A binder for this site on 6,7-dimethyl-8-ribityllumazine synthase, from a Gammaproteobacteria bacterium, faces a mixed chemical problem. Helices and strands present nonpolar side chains, which are favorable to bury, alongside polar side chains and backbone groups, which are costly to take out of water without a new hydrogen-bond partner.

Target sequence: MSKEKYNILVISSEFNEDIVNNLYVGVKKCFENKKVLADIKEIKVPGAFELPYMAKQALDNNSKNIDCIITLGCVIKGETAHFEFISSACANALAQLTLQSKVPIMFGVITTYNKSQALDRSKTNFDNKDNLNIGYNVANAAIKTLITLKEI

The starting design, a minibinder of 87 residues: GPAEKEATFQAALAAAQGGMQIILDAVEKAKDGGASDKELKLLHFKGKVFAGEMYNRFQSIMNPDQEKRFNAAMDDTLDQMEAVMAR

Structure prediction before any mutation:
């Protein structure tokens, strides 16, 4: 760990908030398990569509005090109108933000056919080797990205 | 059914490929503009991170064959980035 403490901004969608809250627990658990010191702040937006917009606003207003942004969301195909449009718009916005930003922006949005799959990807039983919490996984990717960026 | 799931997969793949193309276009523009090796390596790394994020986002709607096709498509675009960087 080359930095003593990272400033992490989590931007969470309120849509499917029971799932997304468990993803947030996973983010925090990952930083604890990896023994990476972080000041983690959370802000909320109504839905996954707002995640790229809020990430851009946070960077435009205060990028110097943010080491990494982690966006969290849950899109269930049967519950979400306009799946194809949202998938494309979010992917394009994330790609554009990635090109424009020195701050890593991690996209921790899960996409499933049903709520049972989303629950399987947001379990908080972190001692279980079969745990598939996407919030944990995206936080781990964030840590690896921060380390790799210091080596480039 | 199977046809609907394939259509959903194709939409997810198209979204991921669209984002990968945006990054590949940036690699091409940077190379043609004389960007340093360090700048090009950063763009390629951003492509790798983006591909991983799209895999994680869509993994739960993919069967093993769709995963193989998805990963092959991401790898193809990453290989194109590497070819541009080597010119």
């Amino acid at each position: 760990m080359s930095k003593e403490k990272y400033n992490i901004l989590v931007i969470s969608s309120e849509f499917n908030e029971d799932i997304v809250n468990n993803l947030y627990v996973g983010v925090k658990k990952c930083f604890e398990n990896k023994k990476v010191l972080a000041d983690i702040k959370e802000i909320k937006v109504p839905g996954a569509f707002e995640l790229p917009y809020m990430a851009k606003q946070a960077l435009d207003n205060n990028s110097k005090n943010i080491d990494c942004i982690i966006t969290l969301g849950c899109v269930i195909k049967g519950e979400t109108a306009h799946f194809e449009f949202i998938s494309s718009a979010c992917a394009n916005a994330l790609a554009q933000l990635t090109l424009q930003s020195k701050v890593p922006i991690m996209f921790g949005v899960i996409t499933t056919y049903n709520k049972s799959q989303a629950l399987d990807r947001s379990k908080t039983n972190f001692d279980n080797k079969d745990n598939l919490n996407i919030g944990y996984n995206v936080a781990n990717a964030a840590i690896k990205t921060l380390i790799t960026l210091k080596e480039i | 059914g199977p046809a609907e799931k394939e259509a959903t997969f194709q939409a997810a793949l198209a979204a991921a490929q669209g984002g990968m193309q945006i990054i590949l276009d940036a690699v091409e523009k940077a190379k043609d503009g004389g960007a340093s090796d360090k700048e090009l390596k950063l763009l390629h790394f951003k492509g790798k991170v983006f591909a991983g994020e799209m895999y994680n986002r869509f993994q739960s709607i993919m069967n093993p064959d769709q995963e193989k096709r998805f990963n092959a498509a991401m790898d193809d675009t990453l290989d194109q980035m590497e070819a541009v960087m080597a010119r």

The binder meets the target with its first two helices and the loop that follows them. Nothing here is measured in a lab: the structures are computed, and so is every outcome. Each trial applies one or more swaps to the binder and is compared with the running best, initially the starting design.

## Trial 1: positions 43, 45 and 53

The swaps are L43->K/F45->V/E53->K. Binder L43 only grazes target L99, while F45 rests against target T145, T148, L149 and I152. Binder E53 lies on target M106 and F107 and hydrogen-bonds to the F107 backbone.

The variant is predicted to bind worse and is set aside. Neither K43 nor V45 keeps a steady contact, and K53 shifts to target L94 and the I105 backbone. Losing the phenyl ring's broad coverage is a plausible cause, though the three swaps cannot be separated.

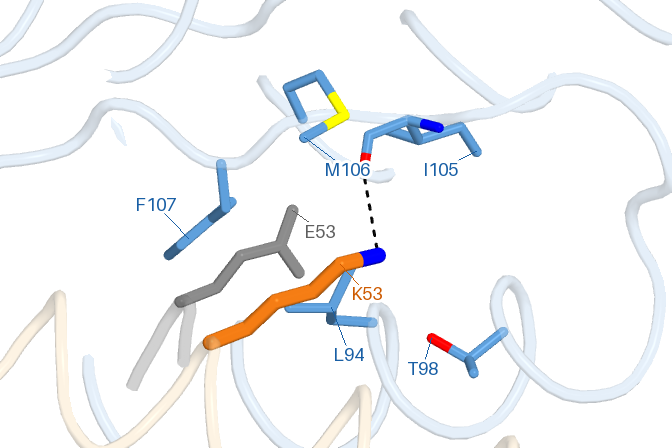
E53->K beside target L94, I105, M106 and F107, with the old side chain gray, the new one orange and the target's residues blue. Here and below, any dashes link polar atoms that lie close in one sampled model; only those that persist from model to model count as bonds in the text.

## Trial 2: position 33

G33->A adds a methyl group in the first helix, where the glycine has no lasting contact with the target.

The ranking is essentially unchanged, so G33 stays. A33 makes no steady contact either. Alanine generally favors a helix more than glycine does, but no benefit shows here.

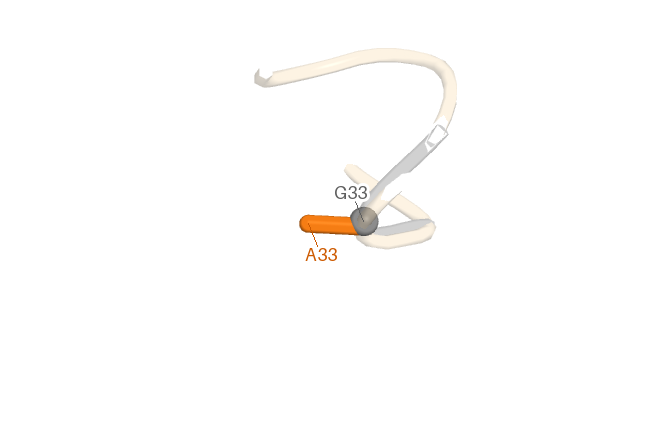
G33->A, with no target residue near enough to be drawn.

## Trial 3: position 58

F58->V shrinks a second-helix side chain that sits against target S87 and T111.

The design ranks about level with the running best and is not adopted. V58 only brushes T111, while binder R57 gives up its side-chain hydrogen bond to T111 and forms one with S87. Either the ring contributes little or its neighbor compensates.

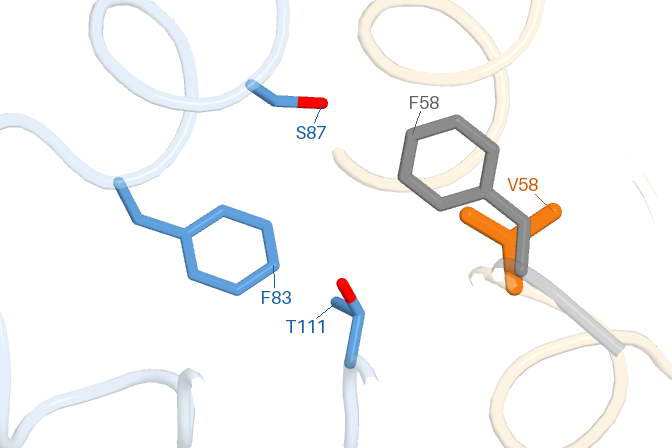
F58->V near target F83, S87 and T111.

## Trial 4: position 46

K46->A shortens a lysine that leans on target T98 and hydrogen-bonds to the backbone of target T98 and S101.

By the model, this design is less likely to bind, and K46 is retained. A46 hardly reaches T98 and has no side-chain donor. The lysine probably matters because it delivers a positive amino group to backbone carbonyls where a target helix gives way to a loop.

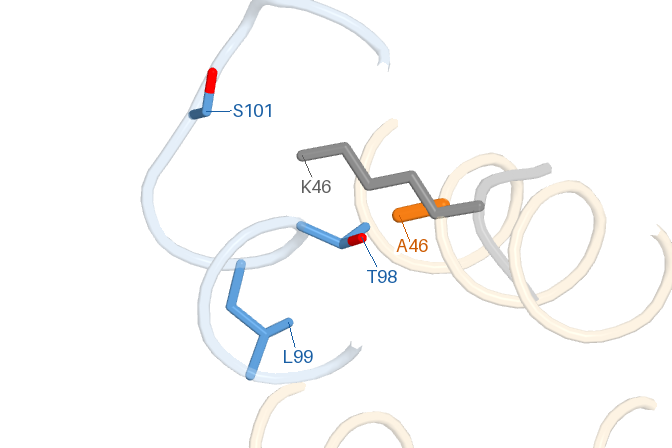
K46->A near target T98, L99 and S101.

## Trial 5: position 58

F58->L puts a branched aliphatic group in place of the ring that touches target S87 and T111.

Predicted binding stays about the same, and so does the running best. L58 keeps the T111 contact, and binder R57 moves against S87. With valine also tolerated, this position seems not to need an aromatic ring in the current design.

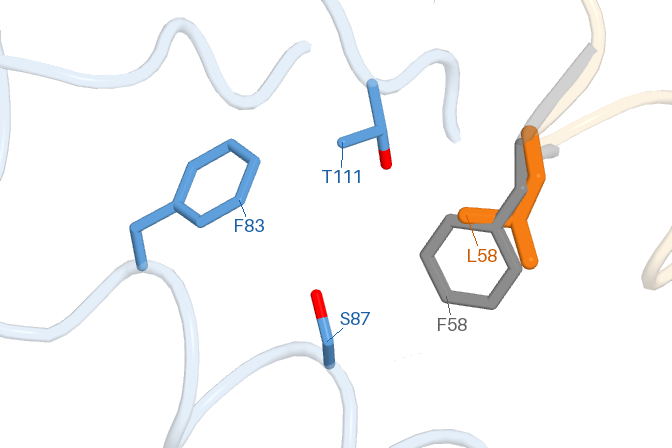
F58->L near target F83, S87 and T111.

## Trial 6: position 53

E53->M removes the negative charge that lies over target M106 and F107, along with the group that bonds to the F107 backbone.

The variant is predicted to bind better and becomes the running best. M53 keeps both packing partners and adds target L94, while binder K46 gains a hydrogen bond to the target's L99 backbone. A carboxylate is probably costly to bury among these nonpolar residues, so a neutral side chain can win even at the price of a hydrogen bond.

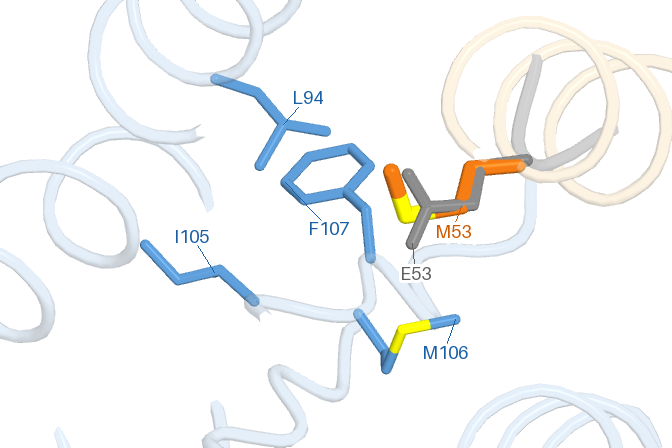
E53->M among target L94, I105, M106 and F107.

## Trial 7: positions 15, 57 and 61

Next comes A15->G/R57->M/I61->E. Binder A15 touches target S87 and S88. R57 lies against target F107 and shares a backbone hydrogen bond with T111, and binder I61 covers target T111, T112 and Y113.

This combination ranks worse and is dropped. G15 only skims target A91 and N92, M57 contacts V109 and T111, and E61 keeps the isoleucine's partners while hydrogen-bonding to target H82, T111 and the T112 backbone. Those new bonds may not repay the burial of a charge, and glycine may loosen the helix, but no single swap can be blamed.

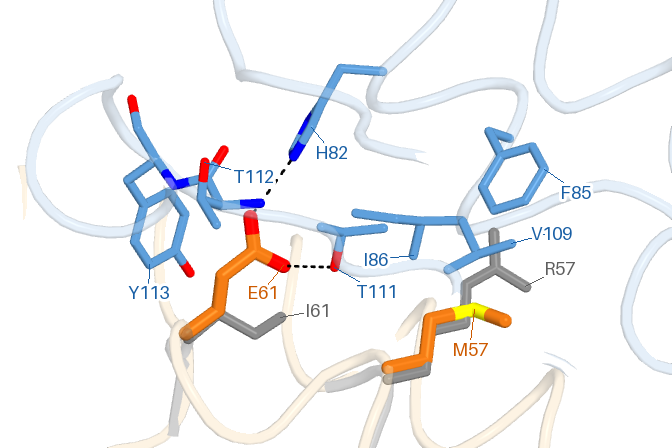
R57->M/I61->E near target H82, V109, T111, T112 and Y113.

## Trial 8: positions 22, 49 and 57

In I22->F/V49->H/R57->L, the outgoing I22 touches target N92 and A95, and V49 touches target M106. R57 has its F107 contact and its backbone bond with T111.

Binding is predicted to be worse, so none of these is carried forward. F22 reaches target A95, Q96 and L99, H49 adds a bond to the I105 backbone, and L57 contacts F107, V109 and T111. Elsewhere, binder A15, I23 and F58 each lose a partner. Bulkier groups at 22 and 49 may change how the helices sit, although the contacts leave the cause open.

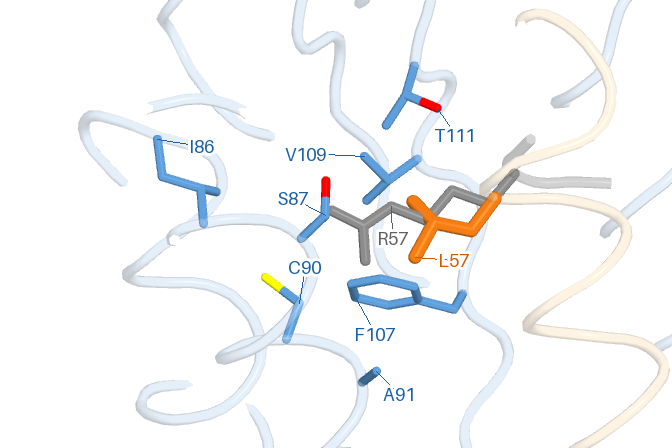
R57->L near target S87, C90, F107, V109 and T111.

## Trial 9: position 5

K5->I replaces a lysine near the binder's N-terminus that lies against target Y113.

The model sees no real difference, and K5 remains. I5 touches the same tyrosine, suggesting that a purely nonpolar side chain offers it little beyond what lysine's carbon chain already provides.

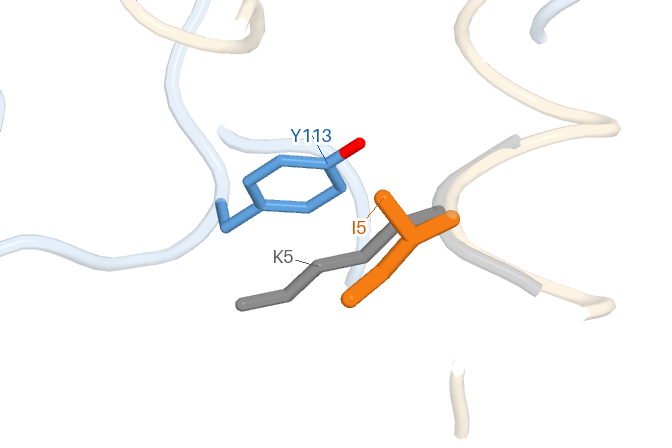
K5->I beside target Y113.

## Trial 10: position 57

R57->F trades a flexible, charged side chain for an aromatic ring. The arginine contacts target F107, and its backbone pairs with that of T111.

The design ranks better and takes over as the running best, now carrying M53 and F57. The ring lies against target S87, C90, F107 and V109, and the backbone pairing with T111 persists. Phenylalanine appears to fill a largely nonpolar space between the target's helix and strand, with no charge to bury. That seems to outweigh the loss of binder M53's contact with L94 and F58's with T111.

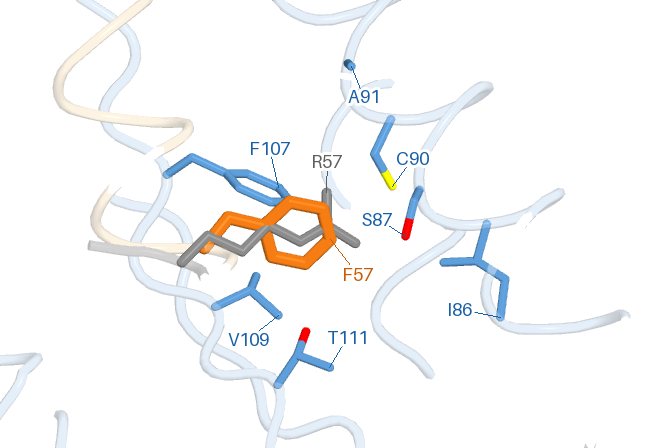
R57->F among target S87, C90, F107, V109 and T111.

## Trial 11: positions 5, 57 and 61

The swaps K5->L/F57->S/I61->A alter the lysine on target Y113, the ring against S87, C90, F107 and V109, and the isoleucine across T111, T112 and Y113.

The result ranks far worse and is discarded. L5 still touches Y113. S57 bonds to the V109 backbone but keeps only F107 of the ring's packing partners, and A61 retains only Y113. Shrinking two nearby nonpolar side chains probably leaves this end of the interface poorly filled, though their shares of the loss are unknown.

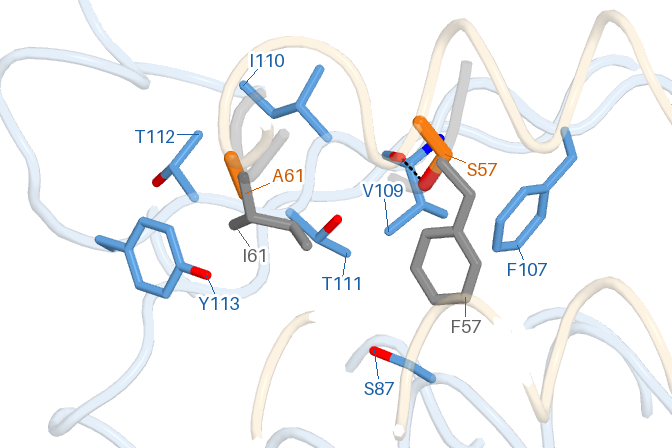
F57->S/I61->A near target S87, F107, V109, T111, T112 and Y113.

## Trial 12: position 5

K5->H offers an imidazole ring to target Y113, the lysine's only partner.

The variant is about as likely to bind, by the model, and is not kept. H5 rests on Y113 and hydrogen-bonds to it through the binder's backbone. Such a bond needs no particular side chain, which may be why histidine brings no advantage.

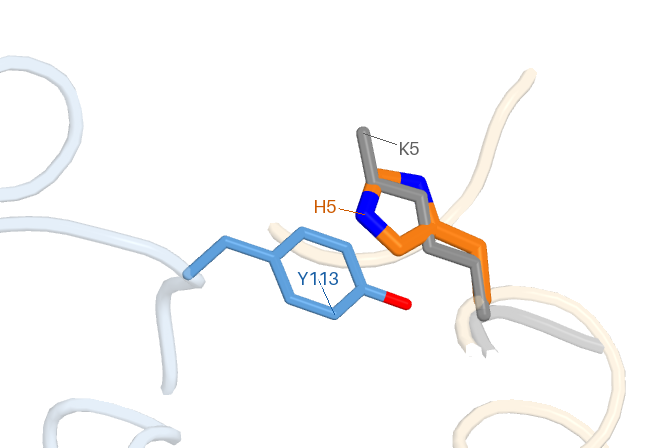
K5->H beside target Y113.

## Trial 13: position 5

K5->E reverses the charge of the residue lying against target Y113.

The ranking holds steady, leaving the running best in place. E5 makes the same packing contact and backbone bond as histidine. Since positive, negative and neutral residues fare alike, the tip of this side chain probably stays in water.

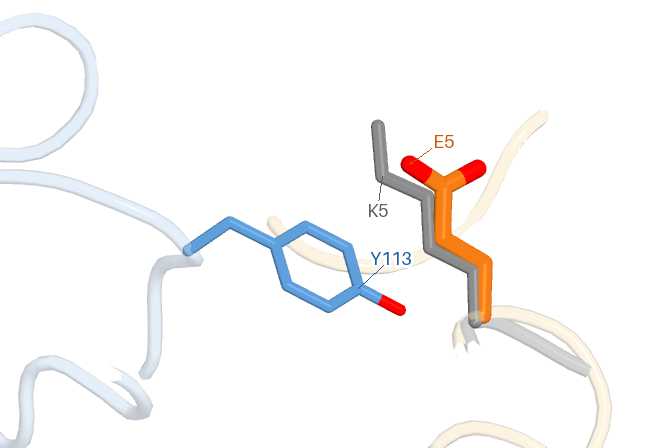
K5->E beside target Y113.

## Trial 14: position 57

F57->V puts a small nonpolar group in place of the ring that spans target S87, C90, F107 and V109.

The variant is predicted to bind worse, so F57 stays. V57 preserves the backbone bonding to T111 and the F107 contact but loses S87, C90 and V109. As a lone swap, it suggests that nonpolar character is not enough: the side chain also needs the size to reach across the space.

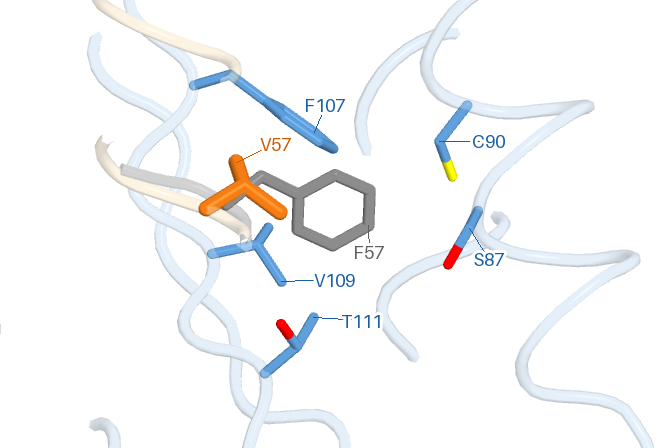
F57->V near target S87, C90, F107, V109 and T111.

## Trial 15: positions 53, 59 and 82

This trial makes M53->N/Q59->M/E82->K. Binder M53 rests on target M106 and F107, Q59 in the loop grazes target I134, and E82 in the third helix has no steady contact.

By the model, the design is more likely to bind, and all three swaps enter the running best. N53 touches target L94, M106 and F107 and hydrogen-bonds to the backbone of I105 and F107. M59 still only grazes I134, and K82 has no steady partner.

Asparagine's amide can both donate and accept hydrogen bonds, so it may satisfy the strand's backbone without the charge of glutamate or lysine. That is the most visible explanation, but the swap is not tested alone and its companions may contribute.

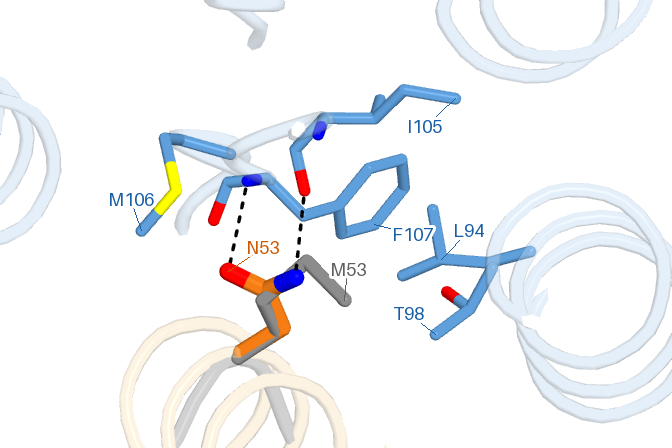
M53->N among target L94, I105, M106 and F107.

## Trial 16: positions 5, 23 and 60

With K5->V/I23->W/S60->D, the outgoing residues are K5 on target Y113, I23 on target L99, and S60, which touches target T112 and R121 and hydrogen-bonds to the latter.

The design ranks worse and goes no further. V5 stays on Y113, D60 forms a salt bridge with R121, and W23 spreads over T98 and L99. Binder K46 meanwhile loses its T98 packing and its bonds to the T98 and L99 backbone. The large indole may be displacing the lysine, whose removal was unfavorable in trial 4.

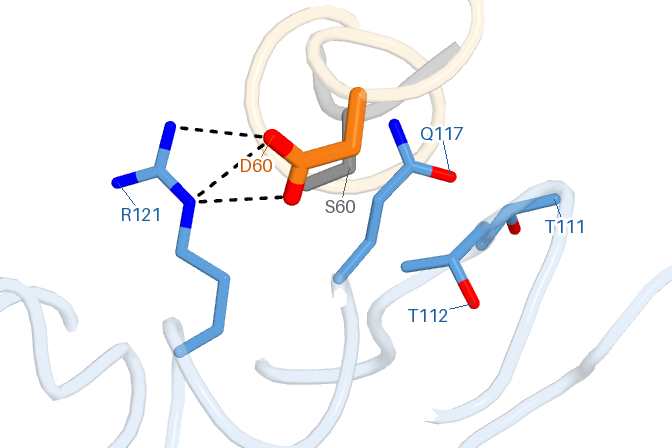
S60->D near target T111, T112, Q117 and R121.

## Trial 17: position 23

I23->V trims one carbon from the first-helix residue that touches target L99.

Predicted binding is much the same, and I23 is retained. V23 still reaches L99, so a modest branched side chain appears sufficient here.

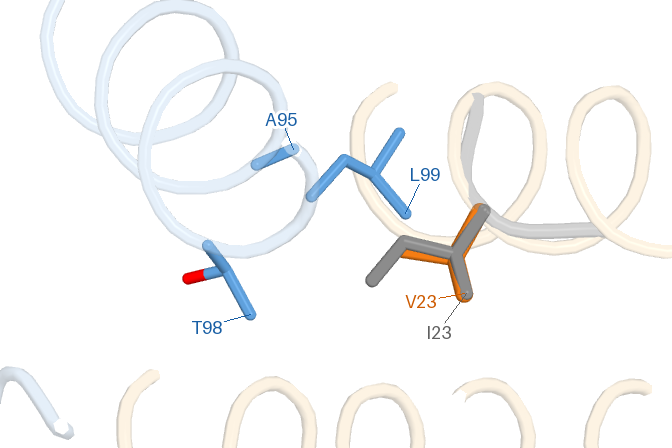
I23->V near target A95, T98 and L99.

## Trial 18: positions 22, 57 and 61

The combination is I22->Q/F57->L/I61->V. Binder I22 sits on target N92 and A95, F57 on S87, C90, F107 and V109, and I61 on T111, T112 and Y113.

It is predicted to bind worse and is not taken up. Q22 exchanges its packing for a hydrogen bond to N92. L57 contacts F107, V109 and T111 but misses S87 and C90, and V61 loses T111. Thinner nonpolar coverage is the likely cause, and it may be spread over all three positions.

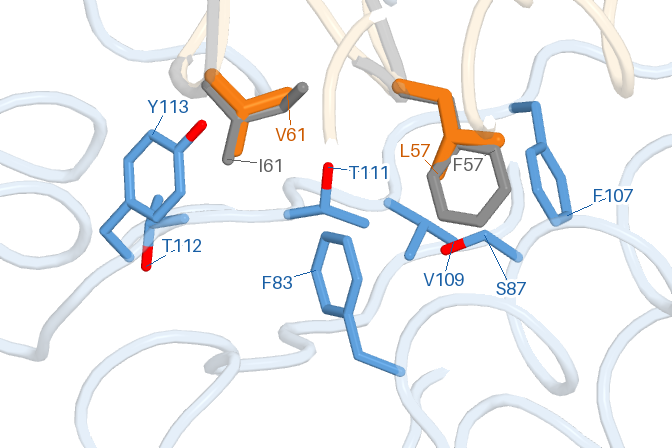
F57->L/I61->V near target S87, F107, V109, T111, T112 and Y113.

## Trial 19: position 60

S60->D is tried alone, replacing the serine that touches target T112 and hydrogen-bonds to target R121.

The design ranks about the same, so S60 stays. D60 forms the salt bridge with R121, and its backbone bonds to target Q117. The ion pair perhaps only repays the cost of drawing both charges away from water. This result also points away from aspartate as the cause of trial 16's decline.

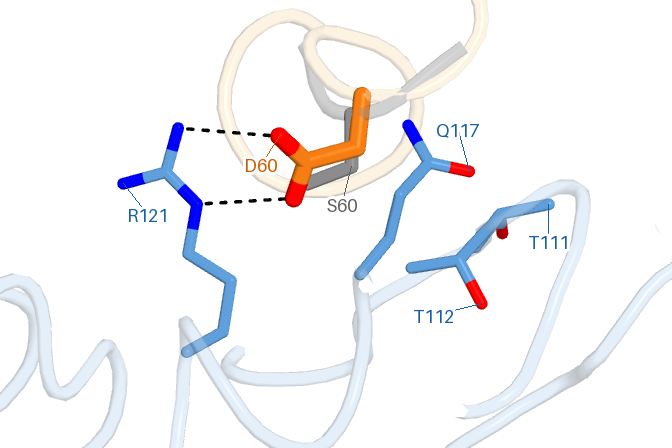
S60->D near target T111, T112, Q117 and R121.

## What this target wants

The best design overall comes from trial 15 and differs from the start by E53->N/R57->F/Q59->M/E82->K. It ranks far better than the starting design, and its predicted interface is confident.

Final sequence: GPAEKEATFQAALAAAQGGMQIILDAVEKAKDGGASDKELKLLHFKGKVFAGNMYNFFMSIMNPDQEKRFNAAMDDTLDQMKAVMAR

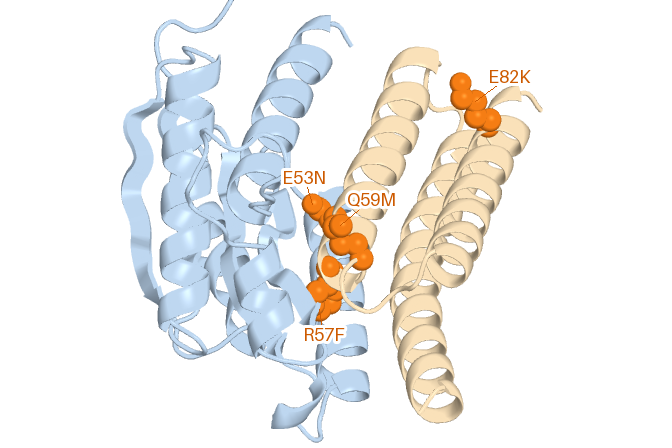
The final complex, with the target pale blue, the binder pale orange and the side chains that differ from the start shown as orange spheres.

The predictions favor a second helix that combines nonpolar packing with hydrogen bonds to the target's backbone. Single swaps support phenylalanine at binder position 57, against target S87, C90, F107 and V109, and lysine at 46, reaching the backbone of target T98, L99 and S101. At binder position 53 they favor an uncharged side chain over target M106 and F107. Methionine improves on glutamate, and asparagine, which also bonds to the strand, appears in the best design.

Evidence from combined swaps, and therefore less certain, favors keeping binder F45 on target T145, T148, L149 and I152, binder I61 across T111 to Y113, and binder I22 on N92 and A95. There is more freedom at binder positions 5 and 33, at 60 for serine or aspartate, and at 23 for isoleucine or valine. Position 58 tolerates smaller nonpolar residues, though it is tested only alongside R57.

The predictions argue against shrinking F57, cutting K46 back to alanine, placing a charge at 53 and, more tentatively, crowding K46 with a bulky residue at 23. A new hydrogen bond or salt bridge is no guarantee of better predicted binding, especially when packing is given up to make it.